Target, the ASCH domain-containing protein from Actinomycetes: MTENIVQPLPPVNDEVAAKMWTDYLAHRGIREQDAPHHVVESFGDHPALADELLNEILHGTKRATSSLACEYDYYDERVPQPEDRCIICDGAGQPQAILRIISVERANFFEVDEEFAAAEGEGDLSLAYWRREHEKFWRRTQKSIGREWSPEDTRQPGGELILERFEICWPEEFSD
Starting binder, a minibinder of 63 residues: SMIAIIRRMIRYLEYELEEMNREFREAGGNGHHPSRAFTRARRRVQRMLRALRAMLRELEAAQ

Co-folded model of the target and the binder:
């Protein structure tokens, strides 16, 4: 039996990303030596999802995202920090906007409130939807790396959620 | 040798990338946010592979 393979994200267009970064810094009057940390990424693991999530940012209400702190440790990745920038790409790897991280908080699963759930911009924007879908998601991502996970694990040191809030800061027409 | 070390690193990262792509398939059933940590890690592996492959080409050309 042959499984269908979801197409991976294509490579980021690094040339366009570098130009967007330079244009952004010049527009804001930020000197290279004062430039904040930035990454180039897509939200989403495949083209259709990346396009959908970008659309919710550019044209919808999505201004927050959440993740498990333990996964940054597992993958040896930098934990997001306030004032980091994210050049966000569409499903074709093309840079479309720059996000500025406004705040980063650690919290357990049960401390997430209706305001944050709405800001994450998913489904009917409800806390109930947020809880149901994120428990399903994190059980799956943790199982894929050999772990049995439950929301209670977020109460333990190192198991917390990372709650990011962000704004669009470039280009000007999409800026918050 | 340097070439042998770089080739081993490439094979290891290729395996890691294949495993990450399998995790993507297994975890992508609900259409919600992928882990940001996962996404960043996969991008980093891809970037490292490009750099190592370029380095290998230069070293082999110098032999």
């Amino acid at each position: 039996m042959t499984e269908n393979i979801v197409q991976p994200l294509p490579p980021v267009n690094d040339e366009v990303a570098a130009k967007m970064w330079t244009d952004y810094l010049a527009h804001r009057g930020i000197r290279e030596q004062d430039a904040p940390h930035h990454v180039v990424e897509s939200f989403g693991d495949h083209p259709a999802l990346a396009d959908e999530l970008l659309n919710e940012i550019l044209h919808g209400t999505k201004r927050a995202t959440s993740s498990l702190a333990c996964e940054y440790d597992y993958y040896d990745e930098r934990v997001p920090q306030p004032e980091d920038r994210c050049i966000i790409c569409d499903g074709a790897g093309q840079p479309q906007a720059i996000l500025r991280i406004i705040s980063v908080e650690r919290a357990n699963f049960f401390e997430v409130d209706e305001e944050f759930a709405a800001a994450e911009g998913e489904g009917d924007l409800s806390l109930a939807y947020w809880r149901r879908e994120h428990e399903k998601f994190w059980r799956r991502t943790q199982k894929s790396i050999g772990r049995e996970w439950s929301p209670e694990d977020t109460r333990q040191p190192g198991g917390e959620l990372i709650l990011e809030r962000f704004e669009i800061c470039w280009p000007e027409e999409f800026s918050d | 040798s340097m070439i042998a070390i770089i080739r081993r690193m490439i094979r290891y990262l290729e395996y890691e990338l294949e495993e990450m792509n399998r995790e993507f398939r297994e975890a992508g059933g609900n259409g919600h946010h992928p882990s940001r940590a996962f996404t960043r890690a996969r991008r980093r592996v891809q970037r490292m592979l490009r750099a190592l492959r370029a380095m290998l080409r230069e070293l082999e050309a110098a032999q």

The binder approached the target with two helices and the loop between them. The target site was rich in acid: Asp14, Glu41, Asp45, Glu71, Glu77 and Glu164 all lay within it. Among them sat aromatic residues, notably Phe43, Tyr72 and Tyr75, and a loop running from Val6 to Val12. In the starting model, binder helix 2 carried a row of arginines. Arg36 and Arg40 formed salt bridges with target Glu41, Arg44 with Glu77, and Arg50 with Asp14. Binder helix 1 placed Met20 and Glu23 at Tyr75 and Phe24 at Asp45, while the loop brought Pro34 to Gly44 and Asp45 and hydrogen-bonded Ser35 to Glu71.

The structures and the binding outcomes alike were computed from predicted interfaces; nothing here has been measured. Each round tested one or two changes on the baseline, the best design so far.

## Round 1: p.Phe24His

This change replaced a binder phenylalanine on helix 1 with histidine. It was superior to the starting design by the score, and became the baseline. Phe24 had packed on target Asp45; His24 made only slight contact with Asp45 and Ser144. The contacts therefore don't explain the gain. One inference is that a polar ring suited the neighborhood of a charged aspartate better than a purely hydrophobic one.

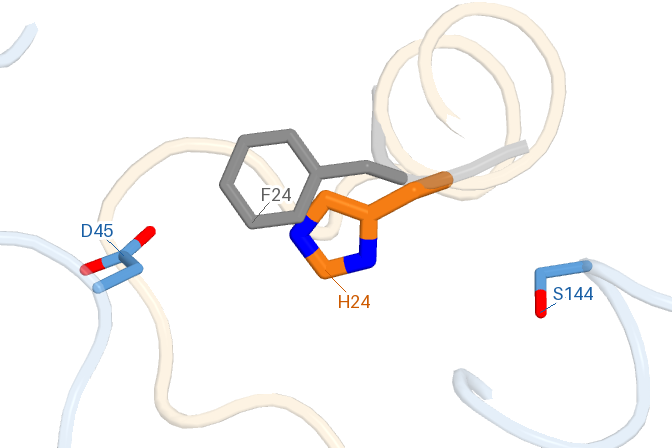
Close-up of p.Phe24His, with the old side chain gray, the new one orange, and target residues Asp45 and Ser144 blue. Here and below, any dashes link polar atoms that lie close in one sampled model; the text counts only contacts that most of the models share.

## Round 2: p.Arg40Lys

On helix 2, lysine took the place of binder Arg40. The predicted effect was negative, and the baseline stood. Arg40 had formed a salt bridge with target Glu41 and packed on Glu77. Lys40 kept the packing on Glu77 and added Tyr72, but the salt bridge was gone, as was Met20's packing on Tyr75. Both side chains are positively charged, so charge alone was probably not enough here; the lost pairing with Glu41 may have mattered.

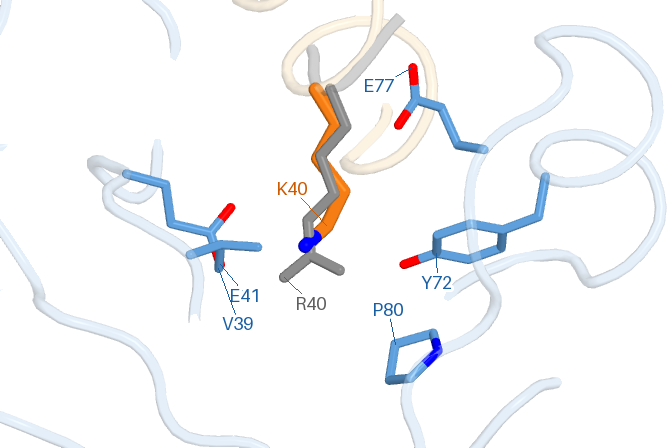
Close-up of p.Arg40Lys, with target residues Val39, Glu41, Tyr72, Glu77 and Pro80.

## Round 3: p.Ser35Thr and p.Phe38Arg

The first change was in the binder's loop, the second on helix 2. Together they were less likely to bind, by the model, and were not kept. Ser35 had hydrogen-bonded to target Glu71 and packed on Thr141; Thr35 turned to Asp45 and Phe137 instead. Phe38 had packed on Tyr75, and Arg38 still did, while adding a salt bridge with Asp45. The whole binder also shifted in the site, giving up Ala27's packing on Lys143 and Ser144. Extra polar contacts evidently didn't guarantee a better prediction, and the two changes can't be judged separately.

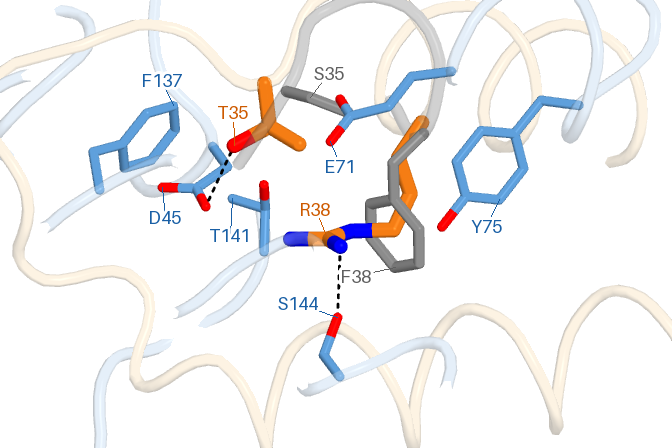
Close-up of p.Ser35Thr and p.Phe38Arg, with target residues Asp45, Glu71, Tyr75, Phe137, Thr141 and Ser144.

## Round 4: p.Asn30Gly

Here a loop asparagine of the binder lost its side chain. The change was predicted to be harmless, scoring level with the baseline, which stayed in place. Asn30 had made only marginal contact with target Val6 and Asp45, and Gly30 kept a trace of the contact with Asp45. With so little touching the target, there was probably little to lose.

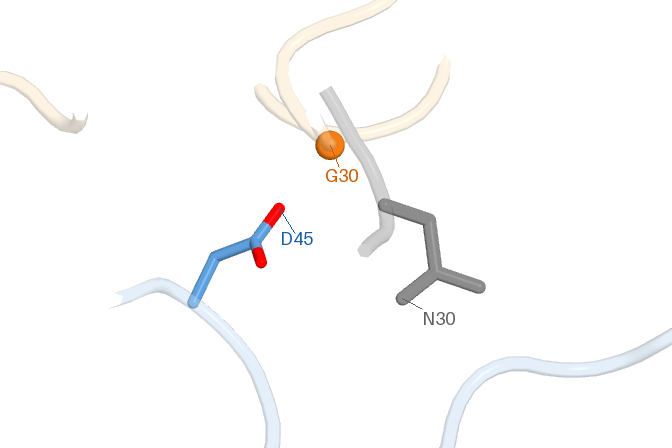
Close-up of p.Asn30Gly, with the old binder laid onto the new pose and target residue Asp45 shown.

## Round 5: p.Arg44Glu

This change reversed the charge of a binder residue on helix 2. It was predicted to be harmful, so the baseline was unchanged. Arg44 had formed a salt bridge with target Glu77 and a hydrogen bond to the backbone of Tyr75. Glu44 held no steady contact with the target, and Met20 lost its packing on Tyr75. The likely reason is simple: a glutamate facing Glu77 brings two negative charges together.

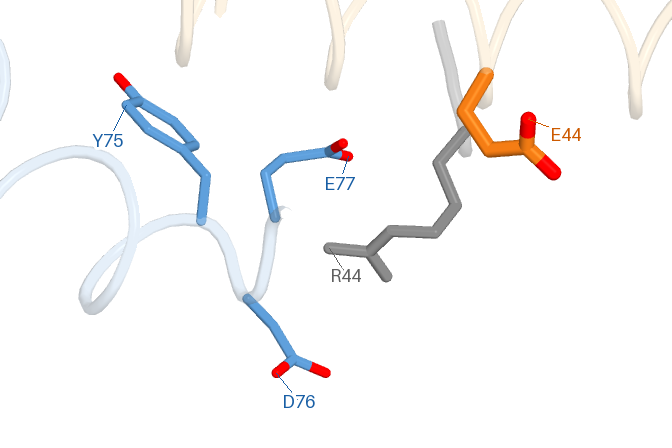
Close-up of p.Arg44Glu, with target residues Tyr75, Asp76 and Glu77.

## Round 6: p.Ser35Lys and p.Arg36Ser

These neighboring changes spanned the end of the binder's loop and the start of helix 2. The pair brought a large predicted loss and was dropped. In the baseline, Ser35 hydrogen-bonded to target Glu71 and packed on Thr141, while Arg36 formed salt bridges with Glu41 and Glu164 and packed on Thr65. The model could not place the altered binder with any confidence, so no new contacts can be read. Serine can't replace arginine's charge, which may have contributed, but the round doesn't show which change did the damage.

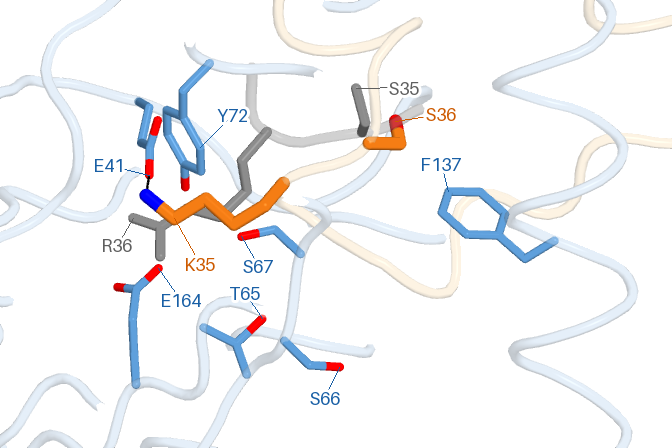
Close-up of p.Ser35Lys and p.Arg36Ser, with target residues Glu41, Thr65, Ser66, Ser67, Tyr72, Phe137 and Glu164.

## Round 7: p.Ala27Gly and p.Ala41Leu

One change trimmed a side chain on helix 1, and the other enlarged one on helix 2. The combination was inferior by the score, leaving the baseline as it was. Ala27 had packed on target Lys143 and Ser144; Gly27 had only a hydrogen bond from its backbone to Arg140. Leu41 kept Ala41's packing on Tyr75 and Glu77, yet Met20 no longer packed on Tyr75. The bulkier leucine may have crowded that area, though the loss at position 27 is an equally plausible cause.

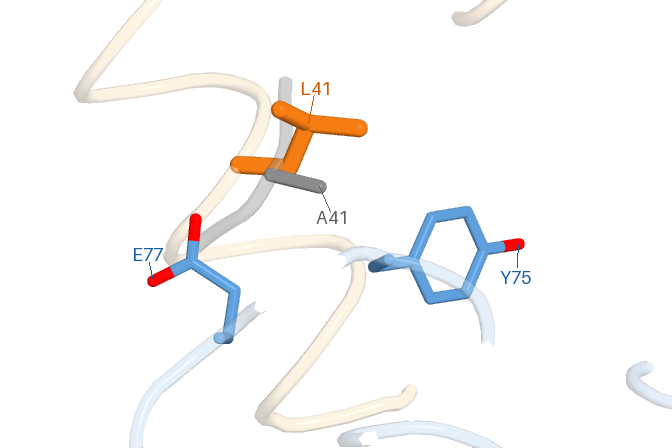
Close-up of p.Ala41Leu, with target residues Tyr75 and Glu77.

## Round 8: p.Ser35Met and p.Arg44Asn

A loop serine became methionine and a helix 2 arginine became asparagine. The pair was much less likely to bind, by the model, and went no further. Met35 gave up Ser35's hydrogen bond to target Glu71 and packed on Asp45 and Phe137. Asn44 still hydrogen-bonded to Glu77, but lost the salt bridge and the bond to the backbone of Tyr75. His33 gained contacts with Glu122 and His134, without rescuing the score. Losing arginine's positive charge beside Glu77 probably hurt, as in round 5, but the share due to Met35 is unknown.

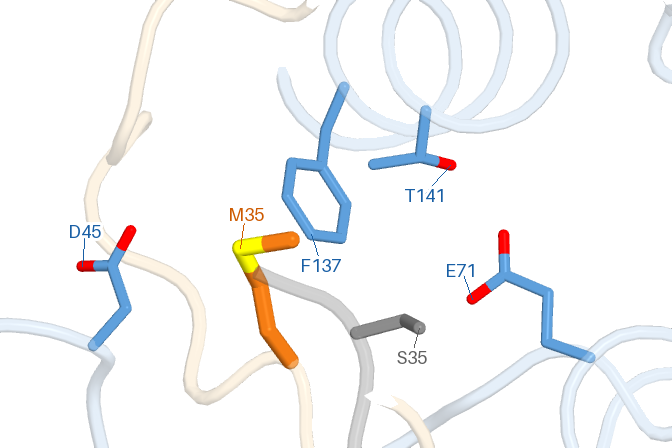
Close-up of p.Ser35Met, with target residues Asp45, Glu71, Phe137 and Thr141.

## Round 9: p.Ala37Thr

On helix 2, a small binder alanine became threonine. A predicted loss followed, and the baseline held. Ala37 had packed on target Glu71 and Tyr72. Thr37 kept both, reached Tyr75 and added a hydrogen bond to Glu71, while Ala41 stopped packing on Glu77. That one lost contact hardly accounts for the result, which the contacts leave largely unexplained.

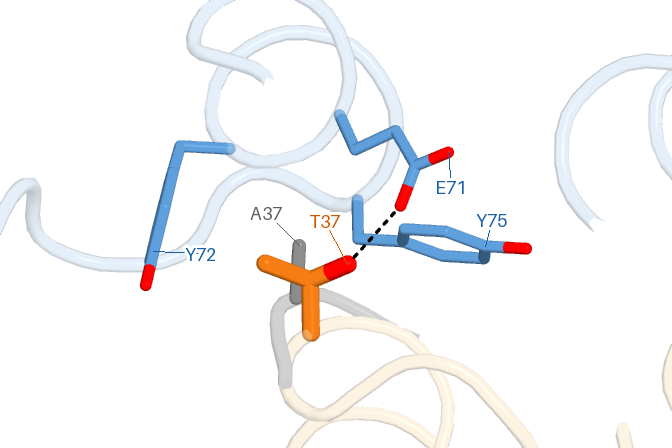
Close-up of p.Ala37Thr, with target residues Glu71, Tyr72 and Tyr75.

## Round 10: p.Glu23Asp and p.Arg40Ser

The first change shortened an acid on helix 1; the second removed a positive charge from helix 2. Their joint predicted effect was negative, and neither was adopted. Asp23, like Glu23, barely met target Ser144. Ser40 hydrogen-bonded to Glu77 but could not form Arg40's salt bridge with Glu41, and Met20 again left Tyr75. Loss of the charge pairing is a reasonable suspect, in line with round 2, though the changes were not separated.

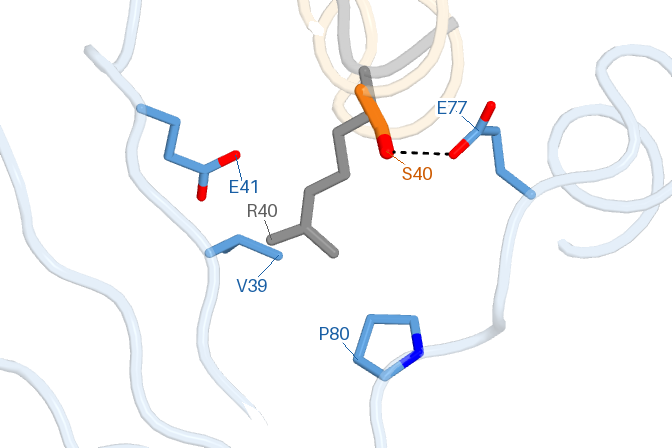
Close-up of p.Arg40Ser, with target residues Val39, Glu41, Glu77 and Pro80.

## Round 11: p.Arg36Met and p.Arg43His

Two helix 2 arginines were replaced at once. By the score, the result was on a par with the baseline, which was retained. Met36 lost Arg36's salt bridges with target Glu41 and Glu164 and packed on Phe43 instead. His43 hydrogen-bonded to the backbone of Val40, where Arg43 had made only faint contacts. The new contacts may have offset the lost ones, but two opposing effects could equally be hidden in the pair.

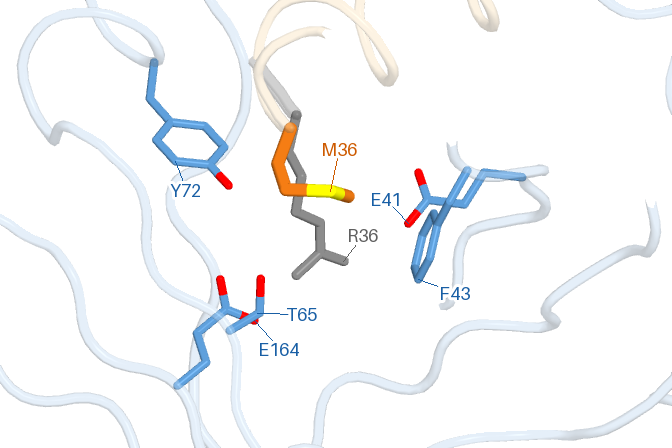
Close-up of p.Arg36Met, with target residues Glu41, Phe43, Thr65, Tyr72 and Glu164.

## Round 12: p.Glu23Leu and p.Ala41Asn

This round put a hydrophobic residue on helix 1 and a polar one on helix 2. No real difference was predicted, so the baseline stayed. Leu23 touched target Ser144 as lightly as Glu23 had. Asn41 kept the packing on Tyr75 and Glu77 and added hydrogen bonds to both residues. Those additions brought no predicted benefit, perhaps because neighboring Arg44 already served the same spot.

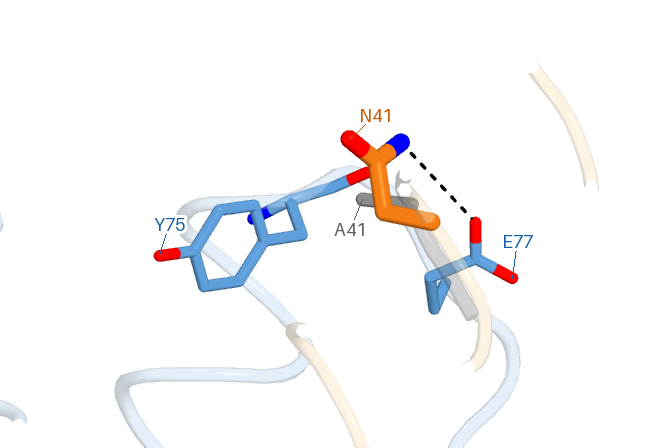
Close-up of p.Ala41Asn, with target residues Tyr75 and Glu77.

## Round 13: p.Arg36Lys and p.Ala37Pro

Two adjacent residues near the start of helix 2 changed together. The pair was more likely to bind, by the model, and both changes entered the baseline. Lys36 kept the salt bridge with target Glu164 but not the one with Glu41. Pro37 packed on Glu71 and Tyr72 just as Ala37 had. Elsewhere, Arg40 packed on Glu41 and Arg47 hydrogen-bonded to the backbone of Val40. Proline's rigidity may have helped to hold the start of the helix, but the gain belongs to the pair.

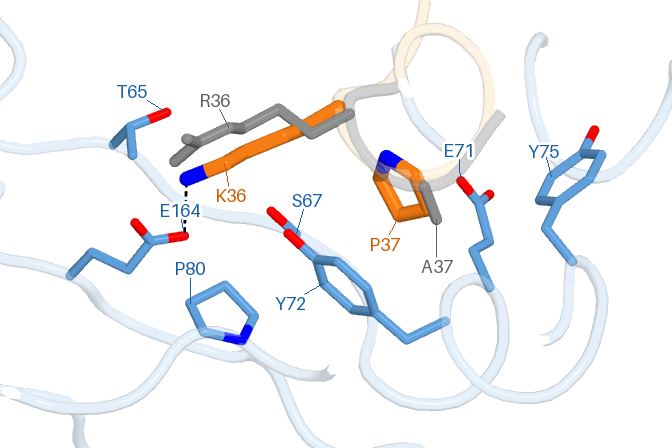
Close-up of p.Arg36Lys and p.Ala37Pro, with target residues Thr65, Ser67, Glu71, Tyr72, Tyr75, Pro80 and Glu164.

## Round 14: p.Glu23Gln and p.Pro34Tyr

A helix 1 acid became its neutral counterpart, and a loop proline became tyrosine. Together they were predicted to be helpful, and both were carried forward. Gln23 hydrogen-bonded to target Tyr75 and packed on Ser144 and Ile145, where Glu23 had scarcely made contact. Tyr34 kept Pro34's packing on Gly44 and Asp45 and extended it to Phe43, Leu49 and Leu53. A large aromatic ring plausibly suited that hydrophobic patch, though the credit can't be divided.

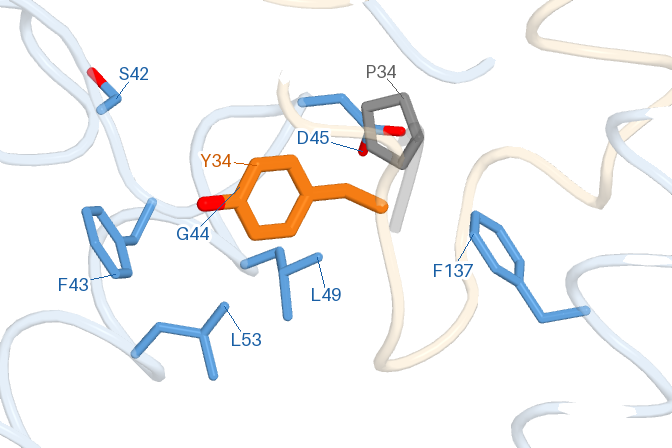
Close-up of p.Pro34Tyr, with target residues Ser42, Phe43, Gly44, Asp45, Leu49, Leu53 and Phe137.

## Round 15: p.Arg47Asp

This was another charge reversal on helix 2. The predicted effect was neutral, and the baseline remained. Arg47 had formed a salt bridge with target Asp14, whereas Asp47 had no lasting contact. Lys36 also lost a salt bridge with Glu41, and Arg43 a hydrogen bond to Ser42. Why these losses cost nothing is not clear from the contacts; the Asp14 pairing may simply have contributed little.

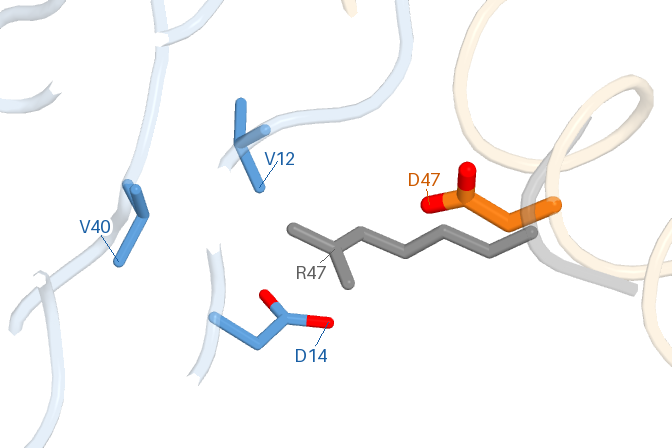
Close-up of p.Arg47Asp, with target residues Val12, Asp14 and Val40.

## Round 16: p.Arg43Met

Methionine replaced an arginine on helix 2. The change was inferior by the score and was not taken up. Arg43 had packed on target Leu9 and Val12 and hydrogen-bonded to Ser42 and to the backbone of Pro10. Met43 packed on Val12, Glu41 and Ser42 but made no hydrogen bonds. Its nonpolar side chain can't replace those polar contacts, a likely reason for the loss.

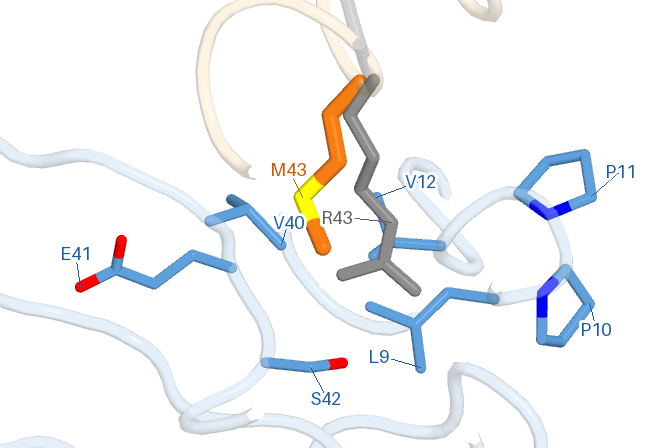
Close-up of p.Arg43Met, with target residues Leu9, Pro10, Pro11, Val12, Val40, Glu41 and Ser42.

## The final design

The best design was the baseline set in round 14, carrying p.Phe24His, p.Arg36Lys, p.Ala37Pro, p.Glu23Gln and p.Pro34Tyr. It was predicted to be far superior to the start.

Final binder: SMIAIIRRMIRYLEYELEEMNRQHREAGGNGHHYSKPFTRARRRVQRMLRALRAMLRELEAAQ

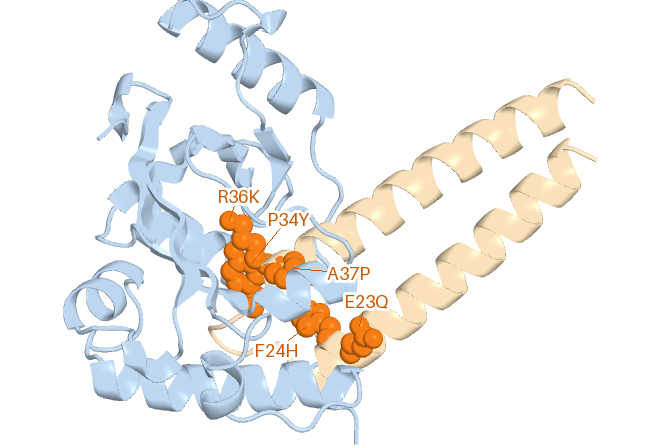
The whole final complex, with the target pale blue, the binder pale orange, and the side chains that differ from the start shown as orange spheres.

## What this target wants from a binder

The predictions favored positive charge on helix 2, facing the target's acids. Arg44, against Glu77 and the backbone of Tyr75, had the clearest case: glutamate was harmful alone, and asparagine was part of a much worse pair. At position 40, arginine was preferred even to lysine, probably for its salt bridge with Glu41. Position 36 was more forgiving: lysine belonged to a winning pair and methionine to a neutral one. Position 43 favored a side chain able to hydrogen-bond; methionine was worse, while histidine was tolerated alongside another change.

Around the loop, the predictions favored a broad aromatic at 34, over Phe43, Leu49 and Leu53, together with glutamine at 23, near Tyr75 and Ser144. Histidine suited 24, beside Asp45. Serine is the safer choice at 35, since every replacement came in a losing pair, though never alone. Position 37 favored compact, nonpolar residues: proline was in a winning pair, and threonine lost alone.

Avoid placing a negative charge against Glu77, and don't count on an added hydrogen bond to improve the prediction. Positions 30 and 47 tolerated the single changes tried, so they may be free for other purposes.